User: The target is a nucleotidyltransferase domain-containing protein from a Planctomycetota bacterium: MQNISSVNELLNELKERLAATYGDRLDAVVLFGSEVRGDARADSDIDLLVVLRGPMDDYGIELERSLAAVYPVALRVERRVSVKLLGRRDYEQGDSPLVREVRRTGVAA

The starting design is an 81-residue minibinder: GLEEPFEEVLEEFAEEAREAGMSEKLVKVLEKEAKNTEKWLRYESEKNPDKSEEDLIESFRDELSDFLDLFKIYVRRKRQQ

This is the structural model for those sequences.
């Protein structure tokens, strides 16, 4: 009985946690991967790109913050929440295969 | 089994990550995330026998490569600041 409204509820919760972590620095939370392709199963990963405004002083610290924010949701629903992290300018201008895929097919939360 | 090939990929990633300038702290964060990814891939393999071991290892390598690519983009941007 998995449907879009239950995925949207999870995505809203994930976004709320990330917003609490980053405040005004959170530019976007973008869903990509199997959920946006329409081939996700109930136990498929939830793939997120977290986009931050402004400069990042320490990439590792920001990544750890994102992972800590999503971890309680992942445990509760027993699904892996995969997080990738990028600055806004690099999201708009980046030339890696992942960034291009997310810009082309991703769905903002 | 899958553990040995996954360890080899992870060791290669860790070496490349250090050469790219990742701190040991960040490498350990990504190693933990990679081990979670391996555990999930094994679970998925049990539920979906159509996926080959080669496909699973490729997915793992792609995940680590994605982290490294994003970090390199970050380093390039930071040097322009």
């Amino acid at each position: 009985m998995q449907n879009i409204s239950s995925v949207n509820e999870l995505l809203n919760e994930l976004k709320e946690r990330l917003a609490a972590t980053y405040g005004d620095r959170l530019d976007a939370v973008v869903l990509f991967g199997s959920e946006v392709r329409g081939d996700a199963r109930a136990d498929s990963d939830i793939d997120l790109l977290v986009v931050l405004r402004g400069p990042m002083d320490d990439y590792g610290i920001e990544l750890e913050r994102s992972l800590a924010a999503v971890y309680p949701v992942a445990l509760r629903v027993e699904r892996r929440v995969s997080v990738k992290l990028l600055g806004r300018r690099d999201y708009e201008q980046g030339d890696s295969p992942l960034v291009r895929e997310v810009r082309r097919t991703g769905v903002a939360a | 089994g899958l553990e040995e090939p996954f360890e080899e990929v992870l060791e290669e990633f860790a070496e490349e990550a250090r050469e790219a300038g990742m701190s040991e702290k960040l490498v350990k964060v990504l190693e933990k995330e990679a081990k979670n990814t391996e555990k999930w891939l094994r679970y998925e393999s049990e539920k979906n026998p159509d996926k080959s071991e080669e496909d699973l290892i490729e997915s793992f390598r792609d995940e680590l490569s994605d982290f490294l690519d994003l970090f390199k983009i970050y380093v390039r941007r930071k040097r322009q600041q």

How does it sit on the target?

Model: Every structure and outcome here comes from prediction, not from measurement. The binder uses two helices. On helix 2, L26 and V29 rest against target G60 and E64, while E33, T37 and W40 gather around target R80. On helix 3, E63 forms salt bridges with target R80 and K84, and F67, L70, F71 and Y74 cover a surface that includes target M56, Y59, K84, L86 and L98. Near that helix's end, R77 pairs with target D90.

User: What does a step with E33R and K47R, both in helix 2, do?

Model: It gives a poorer predicted binder than the start, which remains the running best. Binder E33 has a salt bridge to target R80, whereas R33 lies against target L67. Position 47 has no steady contact either way. The lost charge pair may matter, but the substitutions are not separated.

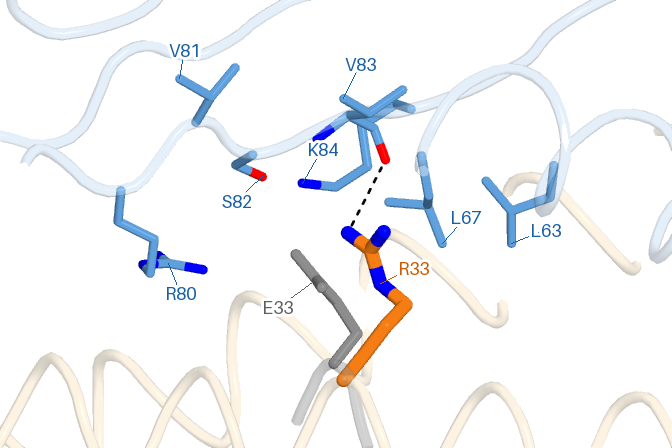
E33R near target L67 and R80, with the old side chain gray, the new one orange and target residues blue. Dashes in these pictures mark polar contacts in a single prediction; the text goes by what most predictions agree on, which may be fewer bonds.

User: What about E44K in helix 2 with R77W in helix 3?

Model: That is a much poorer predicted binder, with no reliable placement on the target. Binder E44 has no regular partner, but R77 packs against target R89, pairs with D90 and hydrogen bonds to Q93. Tryptophan cannot reproduce that network, a plausible cause, though E44K may contribute.

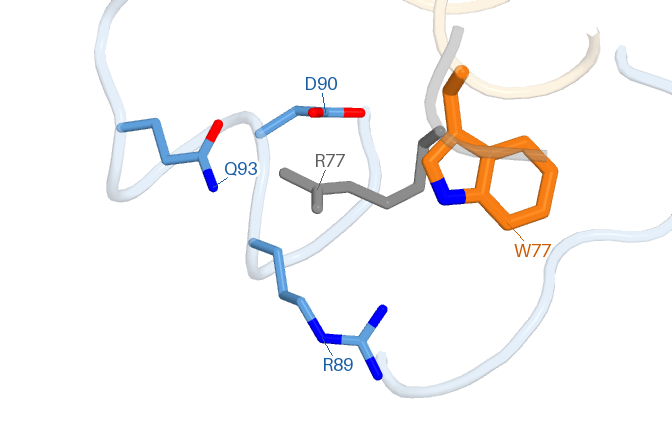
R77W with target R89, D90 and Q93.

User: And R77E alone?

Model: It is also a much poorer predicted binder, and its pose is uncertain. Glutamate would put a negative charge where arginine pairs with target D90, so attraction probably turns into repulsion.

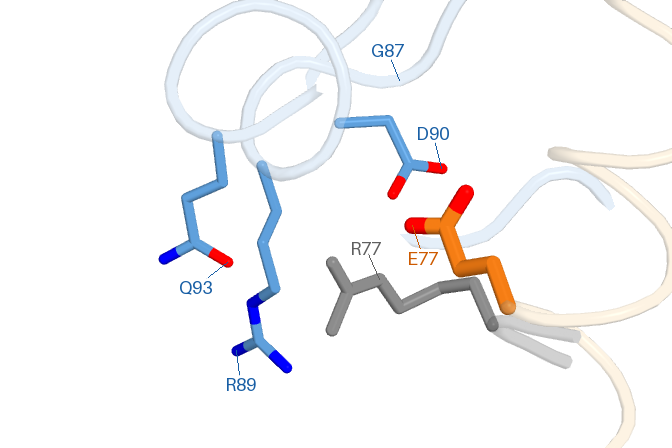
R77E with target G87, R89, D90 and Q93.

User: How does W40D in helix 2 fare?

Model: The design is a far poorer predicted binder and cannot be placed with confidence. Binder W40 lays a broad ring against target R80. Aspartate gives up that surface and may be repelled by the nearby target acids D43, D45 and E78.

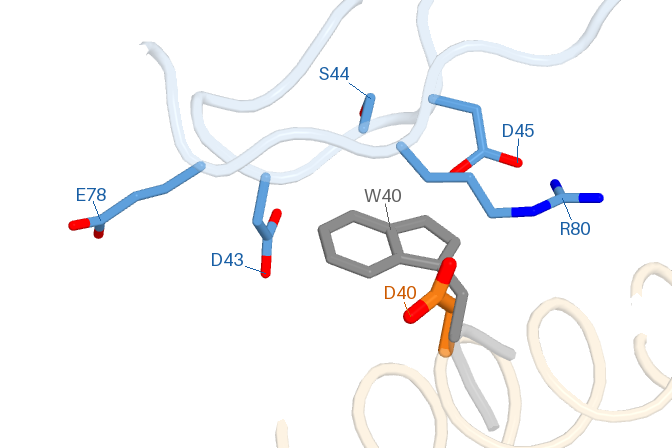
W40D with target D43, D45, E78 and R80.

User: What happens with R77K plus Q81S at the binder's tip?

Model: The result is a much poorer predicted binder, again without a dependable pose. Binder Q81 only grazes target P55. Lysine keeps the charge at 77 but is shorter than arginine and has fewer ways to hydrogen bond. Charge alone may be insufficient, although Q81S could share the blame.

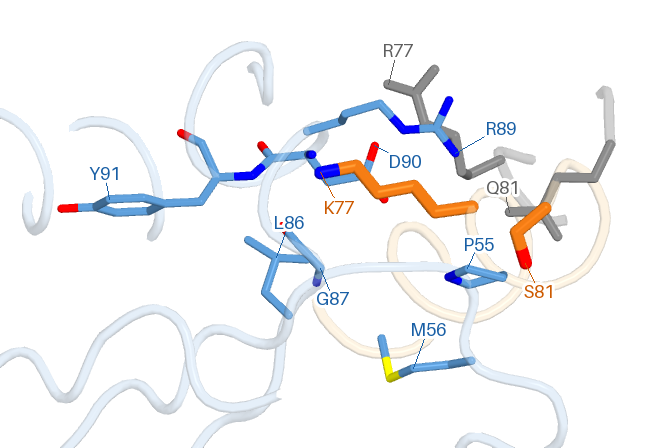
R77K and Q81S laid onto the earlier design's pose, with target P55, R89 and D90.

User: And Y43L in helix 2 with E63L in helix 3?

Model: This is a far poorer predicted binder whose position on the target is unresolved. Binder Y43 has no consistent contact, while E63 bridges to target R80 and K84. Leucine can pair with neither charge, which suggests a cause without isolating it.

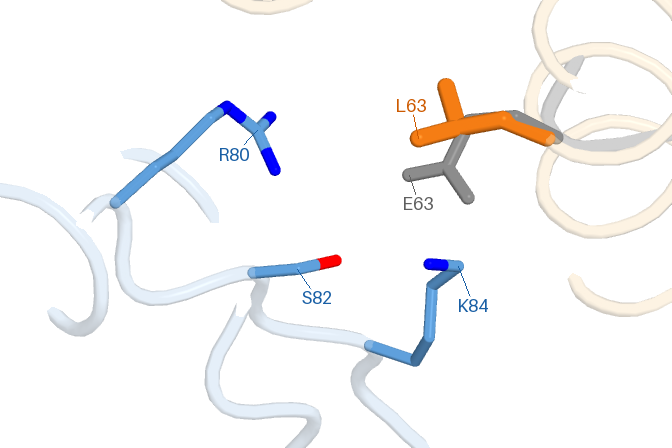
E63L with target R80, S82 and K84.

User: What if W40H and R77H come together?

Model: The design is a comparable predicted binder, so the start stays the running best. Binder H40 keeps a ring against target R80 and adds a hydrogen bond to D45, while H77 only brushes target R89 and D90. Binder K25 and K32 gain salt bridges to target D58 and E64, and binder E63 loses its bridge to R80. Gains may offset losses, and in this combination the salt bridge at 77 appears dispensable.

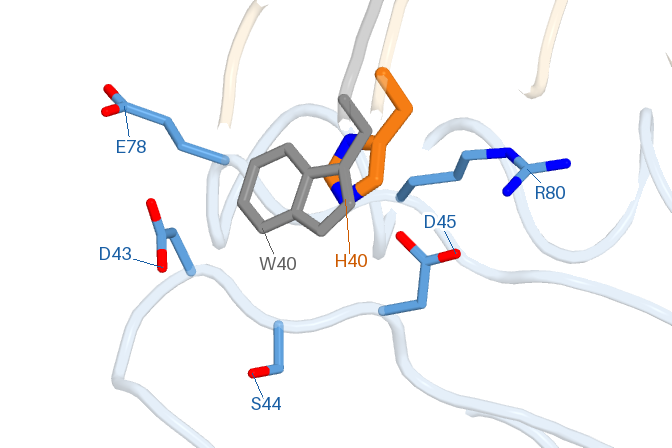
W40H with target D43, D45, E78 and R80.

User: What does L30F do in helix 2?

Model: Predicted binding is about the same, and the substitution is not kept. Binder L30 lightly touches target L63, and the larger F30 finds no steady partner. Contacts shift elsewhere, including a new salt bridge from binder K25 to target D58, with no net benefit.

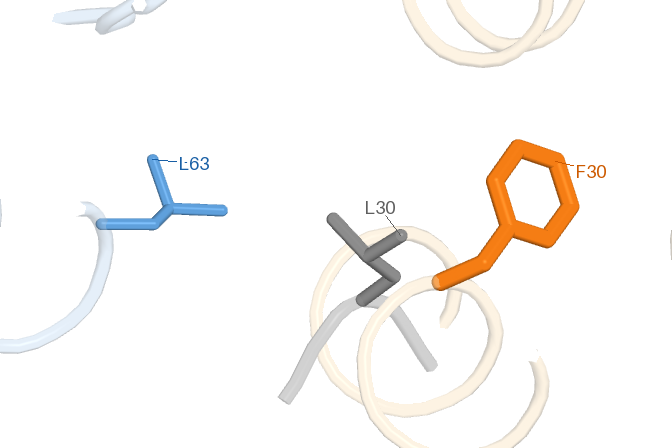
L30F with target L63.

User: How about Y74F in helix 3?

Model: It makes a poorer predicted binder. The ring still rests on target M56 and Y59, but the hydrogen bonds to the backbone of target M56 and D57 disappear. Phenylalanine lacks only tyrosine's hydroxyl, so those bonds probably explain the difference.

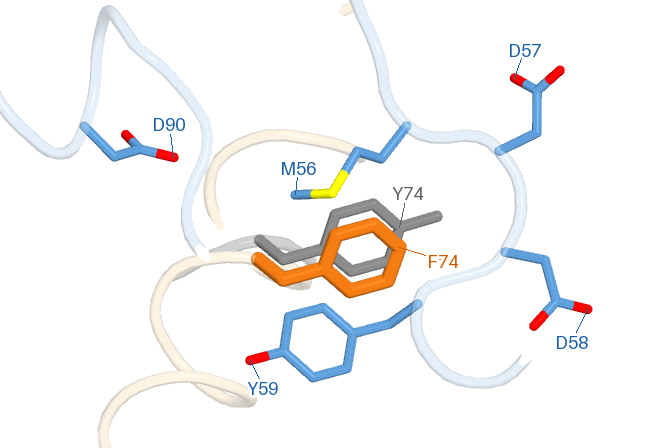
Y74F with target M56, D57 and Y59.

User: And L30Y together with F71V in helix 3?

Model: That design is a poorer predicted binder. Binder Y30 makes no lasting contact, and V71 still meets target Y59, as F71 does. Binder F67 shifts from target K84 to Y59, and R77 loses its hydrogen bond to target Q93. The smaller valine may fill the space less well, but either substitution could be responsible.

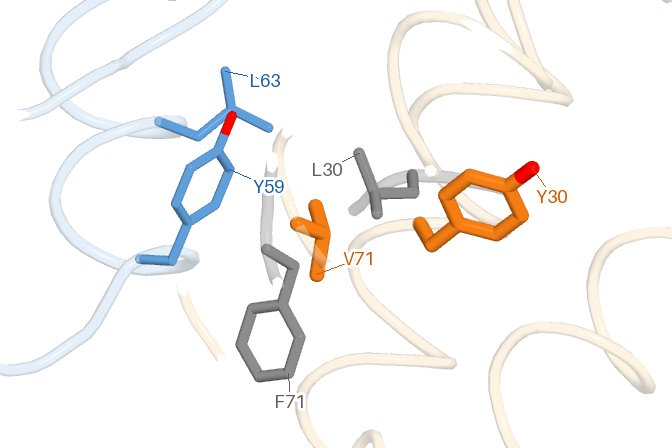
F71V and L30Y with target Y59 and L63.

User: What comes of N36Q in helix 2?

Model: It is an essentially equivalent predicted binder. Neither amide engages the target steadily, so the added length seems to offer nothing. The running best is still the starting design.

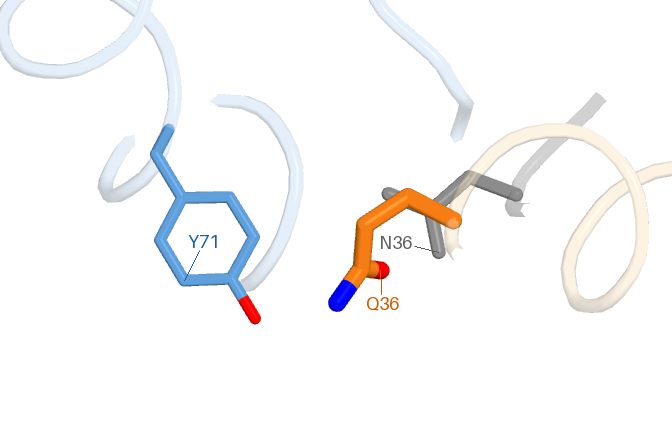
N36Q with target Y71.

User: What about K25F, early in helix 2?

Model: This is a much better predicted binder and becomes the running best. Binder K25 has no steady contact in the starting design, whereas F25 lies against target G60, I61 and E64. Glycine leaves the target helix's surface exposed, and a flat ring plausibly covers it while meeting the nonpolar isoleucine. Binder L26, D69 and I73 also gain packing against target Y59, S96 and G94, respectively.

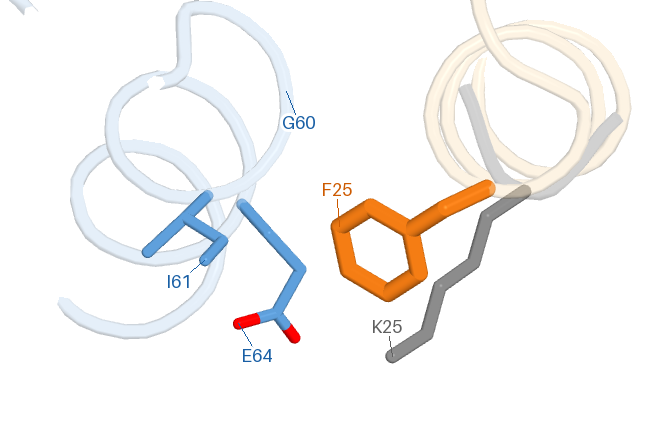
K25F with target G60, I61 and E64.

User: With F25 carried forward, what do D69E and Y74F in helix 3 do?

Model: They give a much poorer predicted binder than the running best. Binder E69 keeps the packing on target S96 and adds hydrogen bonds to it and to the L98 backbone. However, F74 again loses the bonds to target M56 and D57, and binder I73 and R77 lose contacts too. The new bonds apparently do not compensate.

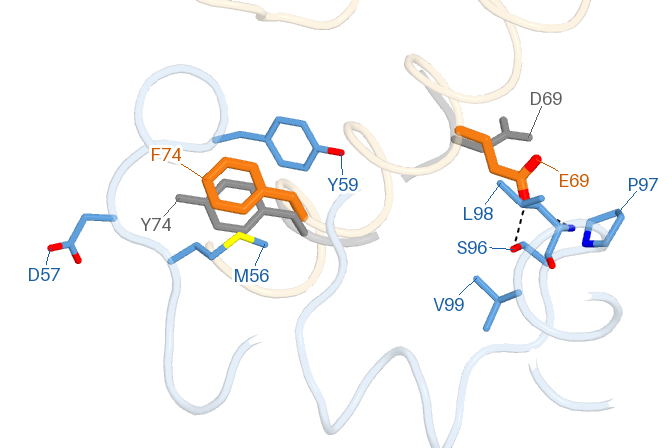
Y74F and D69E with target M56, D57, Y59, S96 and L98.

User: How does L26T in helix 2 compare?

Model: It is a far poorer predicted binder. Binder L26 packs against target Y59 and G60. Threonine hydrogen bonds to target D58 and the G60 backbone but leaves Y59, and neighbouring F25 loses touch with target E64. Nonpolar bulk seems more useful here than added polar bonds.

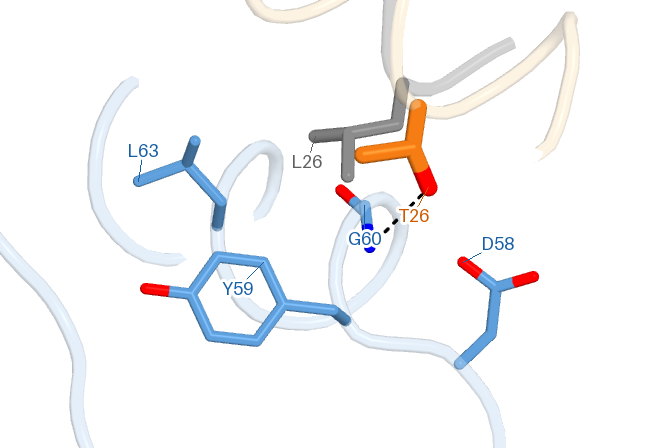
L26T with target D58, Y59 and G60.

User: And D69E on its own?

Model: The design is a poorer predicted binder. Binder E69 again gains hydrogen bonds to target S96 and the L98 backbone, while I73 loses target G94. The longer side chain may nudge the helix, though the contacts do not clearly explain the result. The drop is smaller than with Y74F included, which supports a role for that hydroxyl.

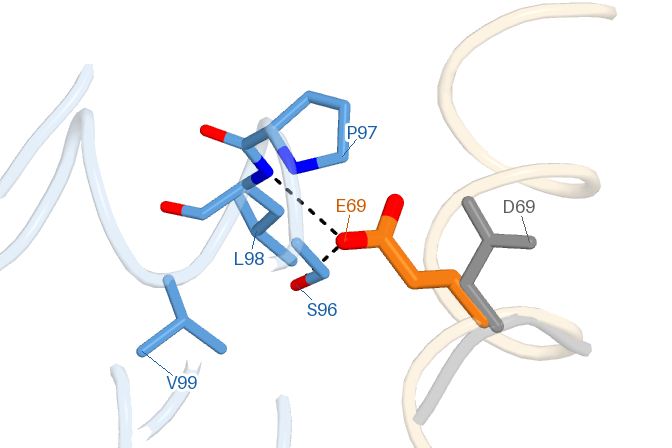
D69E with target S96, P97 and L98.

User: What if L26T is paired with T37A, also in helix 2?

Model: The pair yields a much poorer predicted binder. Binder T26 makes the same hydrogen bonds as before and this time keeps target Y59, so losing that contact may not be threonine's whole problem. A37 gives up a hydrogen bond to target R80 and scarcely reaches it, and F25 again loses target E64. Since L26T alone is already so costly, the effect of T37A is unclear.

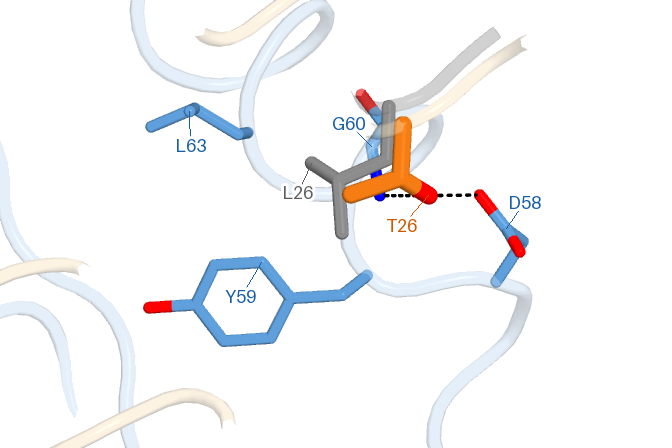
L26T with target D58, Y59, G60 and L63.

User: What does D69G do?

Model: It makes a far poorer predicted binder. Glycine only skims target S96, where aspartate packs. Farther away, binder L30 and E33 lose packing on target L63 and L67, and Y74 loses its bond to target D57. Glycine tends to destabilize helices, which could account for such scattered losses.

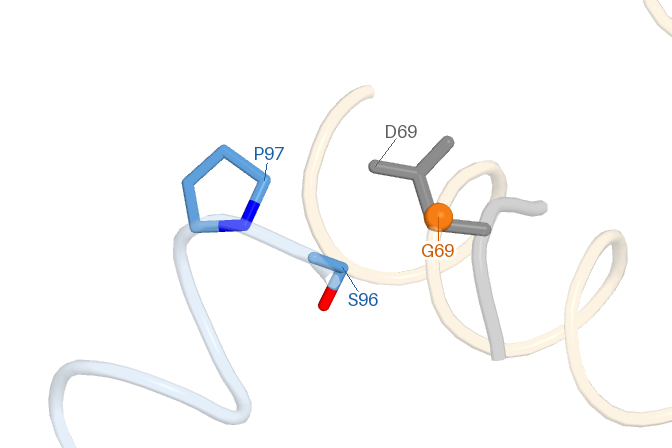
D69G with target S96 and P97.

User: And L26S?

Model: This too is a much poorer predicted binder. Serine hydrogen bonds to target D58 and the G60 backbone but lacks leucine's packing, and binder F25, D69 and I73 each lose a contact. As with threonine, a small polar residue seems a poor replacement, despite new hydrogen bonds elsewhere.

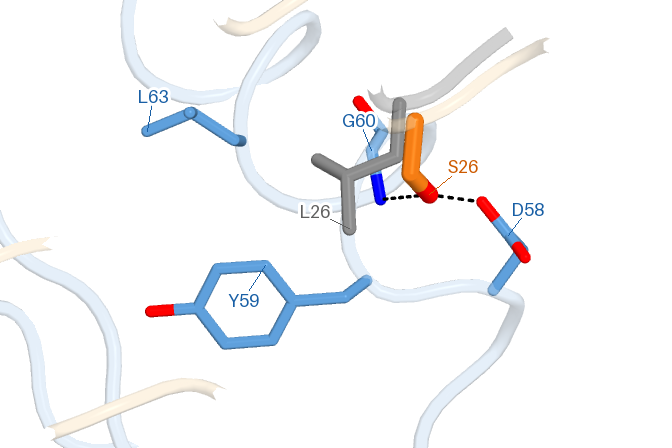
L26S with target D58, Y59 and G60.

User: What about E33V with N48Y, in the loop after helix 2?

Model: That is a better predicted binder and the new running best. Binder V33 keeps the packing on target L67 but gives up the salt bridge to R80, so that bridge is not essential. Where N48 hardly reaches target R41, Y48 packs against target D43 and hydrogen bonds to it. Binder K32 gains a salt bridge to target E64, and N36 and D66 gain packing on target Y71 and K84, while T37 leaves R80. Valine may suit the nonpolar L67 and tyrosine may extend the interface, but neither can be credited alone.

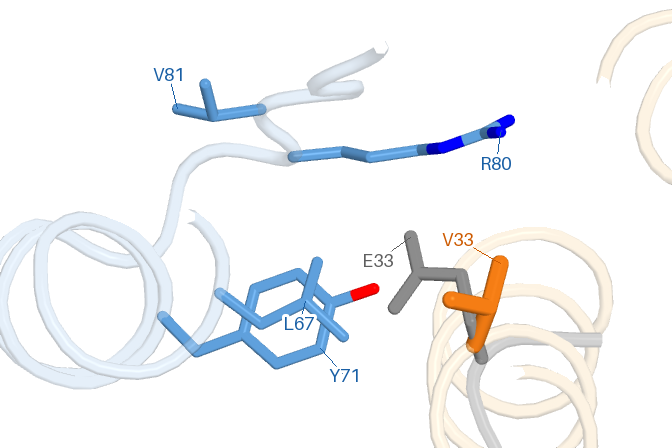
E33V with target L67, Y71 and R80.

User: Which design is best overall?

Model: The one carrying K25F, E33V and N48Y. It is a much better predicted binder than the start, with a confidently modelled interface. Its sequence is: GLEEPFEEVLEEFAEEAREAGMSEFLVKVLEKVAKNTEKWLRYESEKYPDKSEEDLIESFRDELSDFLDLFKIYVRRKRQQ

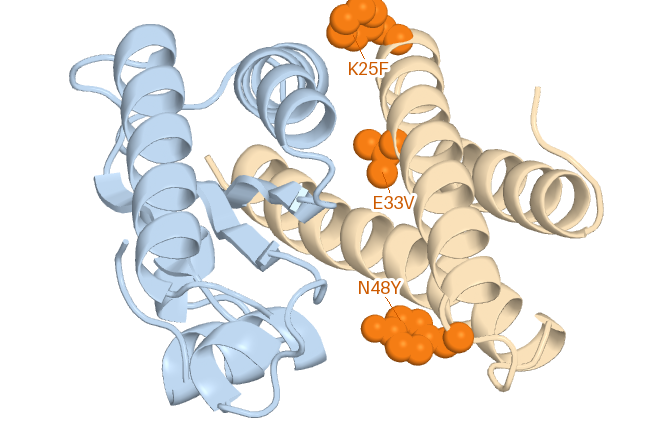
The whole final complex, with the target pale blue, the binder pale orange and side chains that differ from the start as orange spheres.

User: So what does this target want from a binder?

Model: The predictions favor nonpolar cover along the target helix running from Y59 to L67. An aromatic ring at binder position 25 is the clearest gain, with leucine beside it at 26. Valine at 33 and tyrosine at 48 are supported as a pair, and position 40 appears to need a ring against target R80.

On helix 3, they favor keeping the hydrophobic face of F67, L70 and F71, with tyrosine at 74 to bond to the target backbone and aspartate at 69. Binder E63 and R77 complement target R80, K84 and D90, although E63 is changed only in a pair, and histidine at 77 is tolerated alongside H40.

They disfavor acids at binder positions 40 and 77, small polar residues at 26, glycine or glutamate at 69, and removal of the hydroxyl at 74. Extra hydrogen bonds do not ensure better predicted binding when packing is lost around them.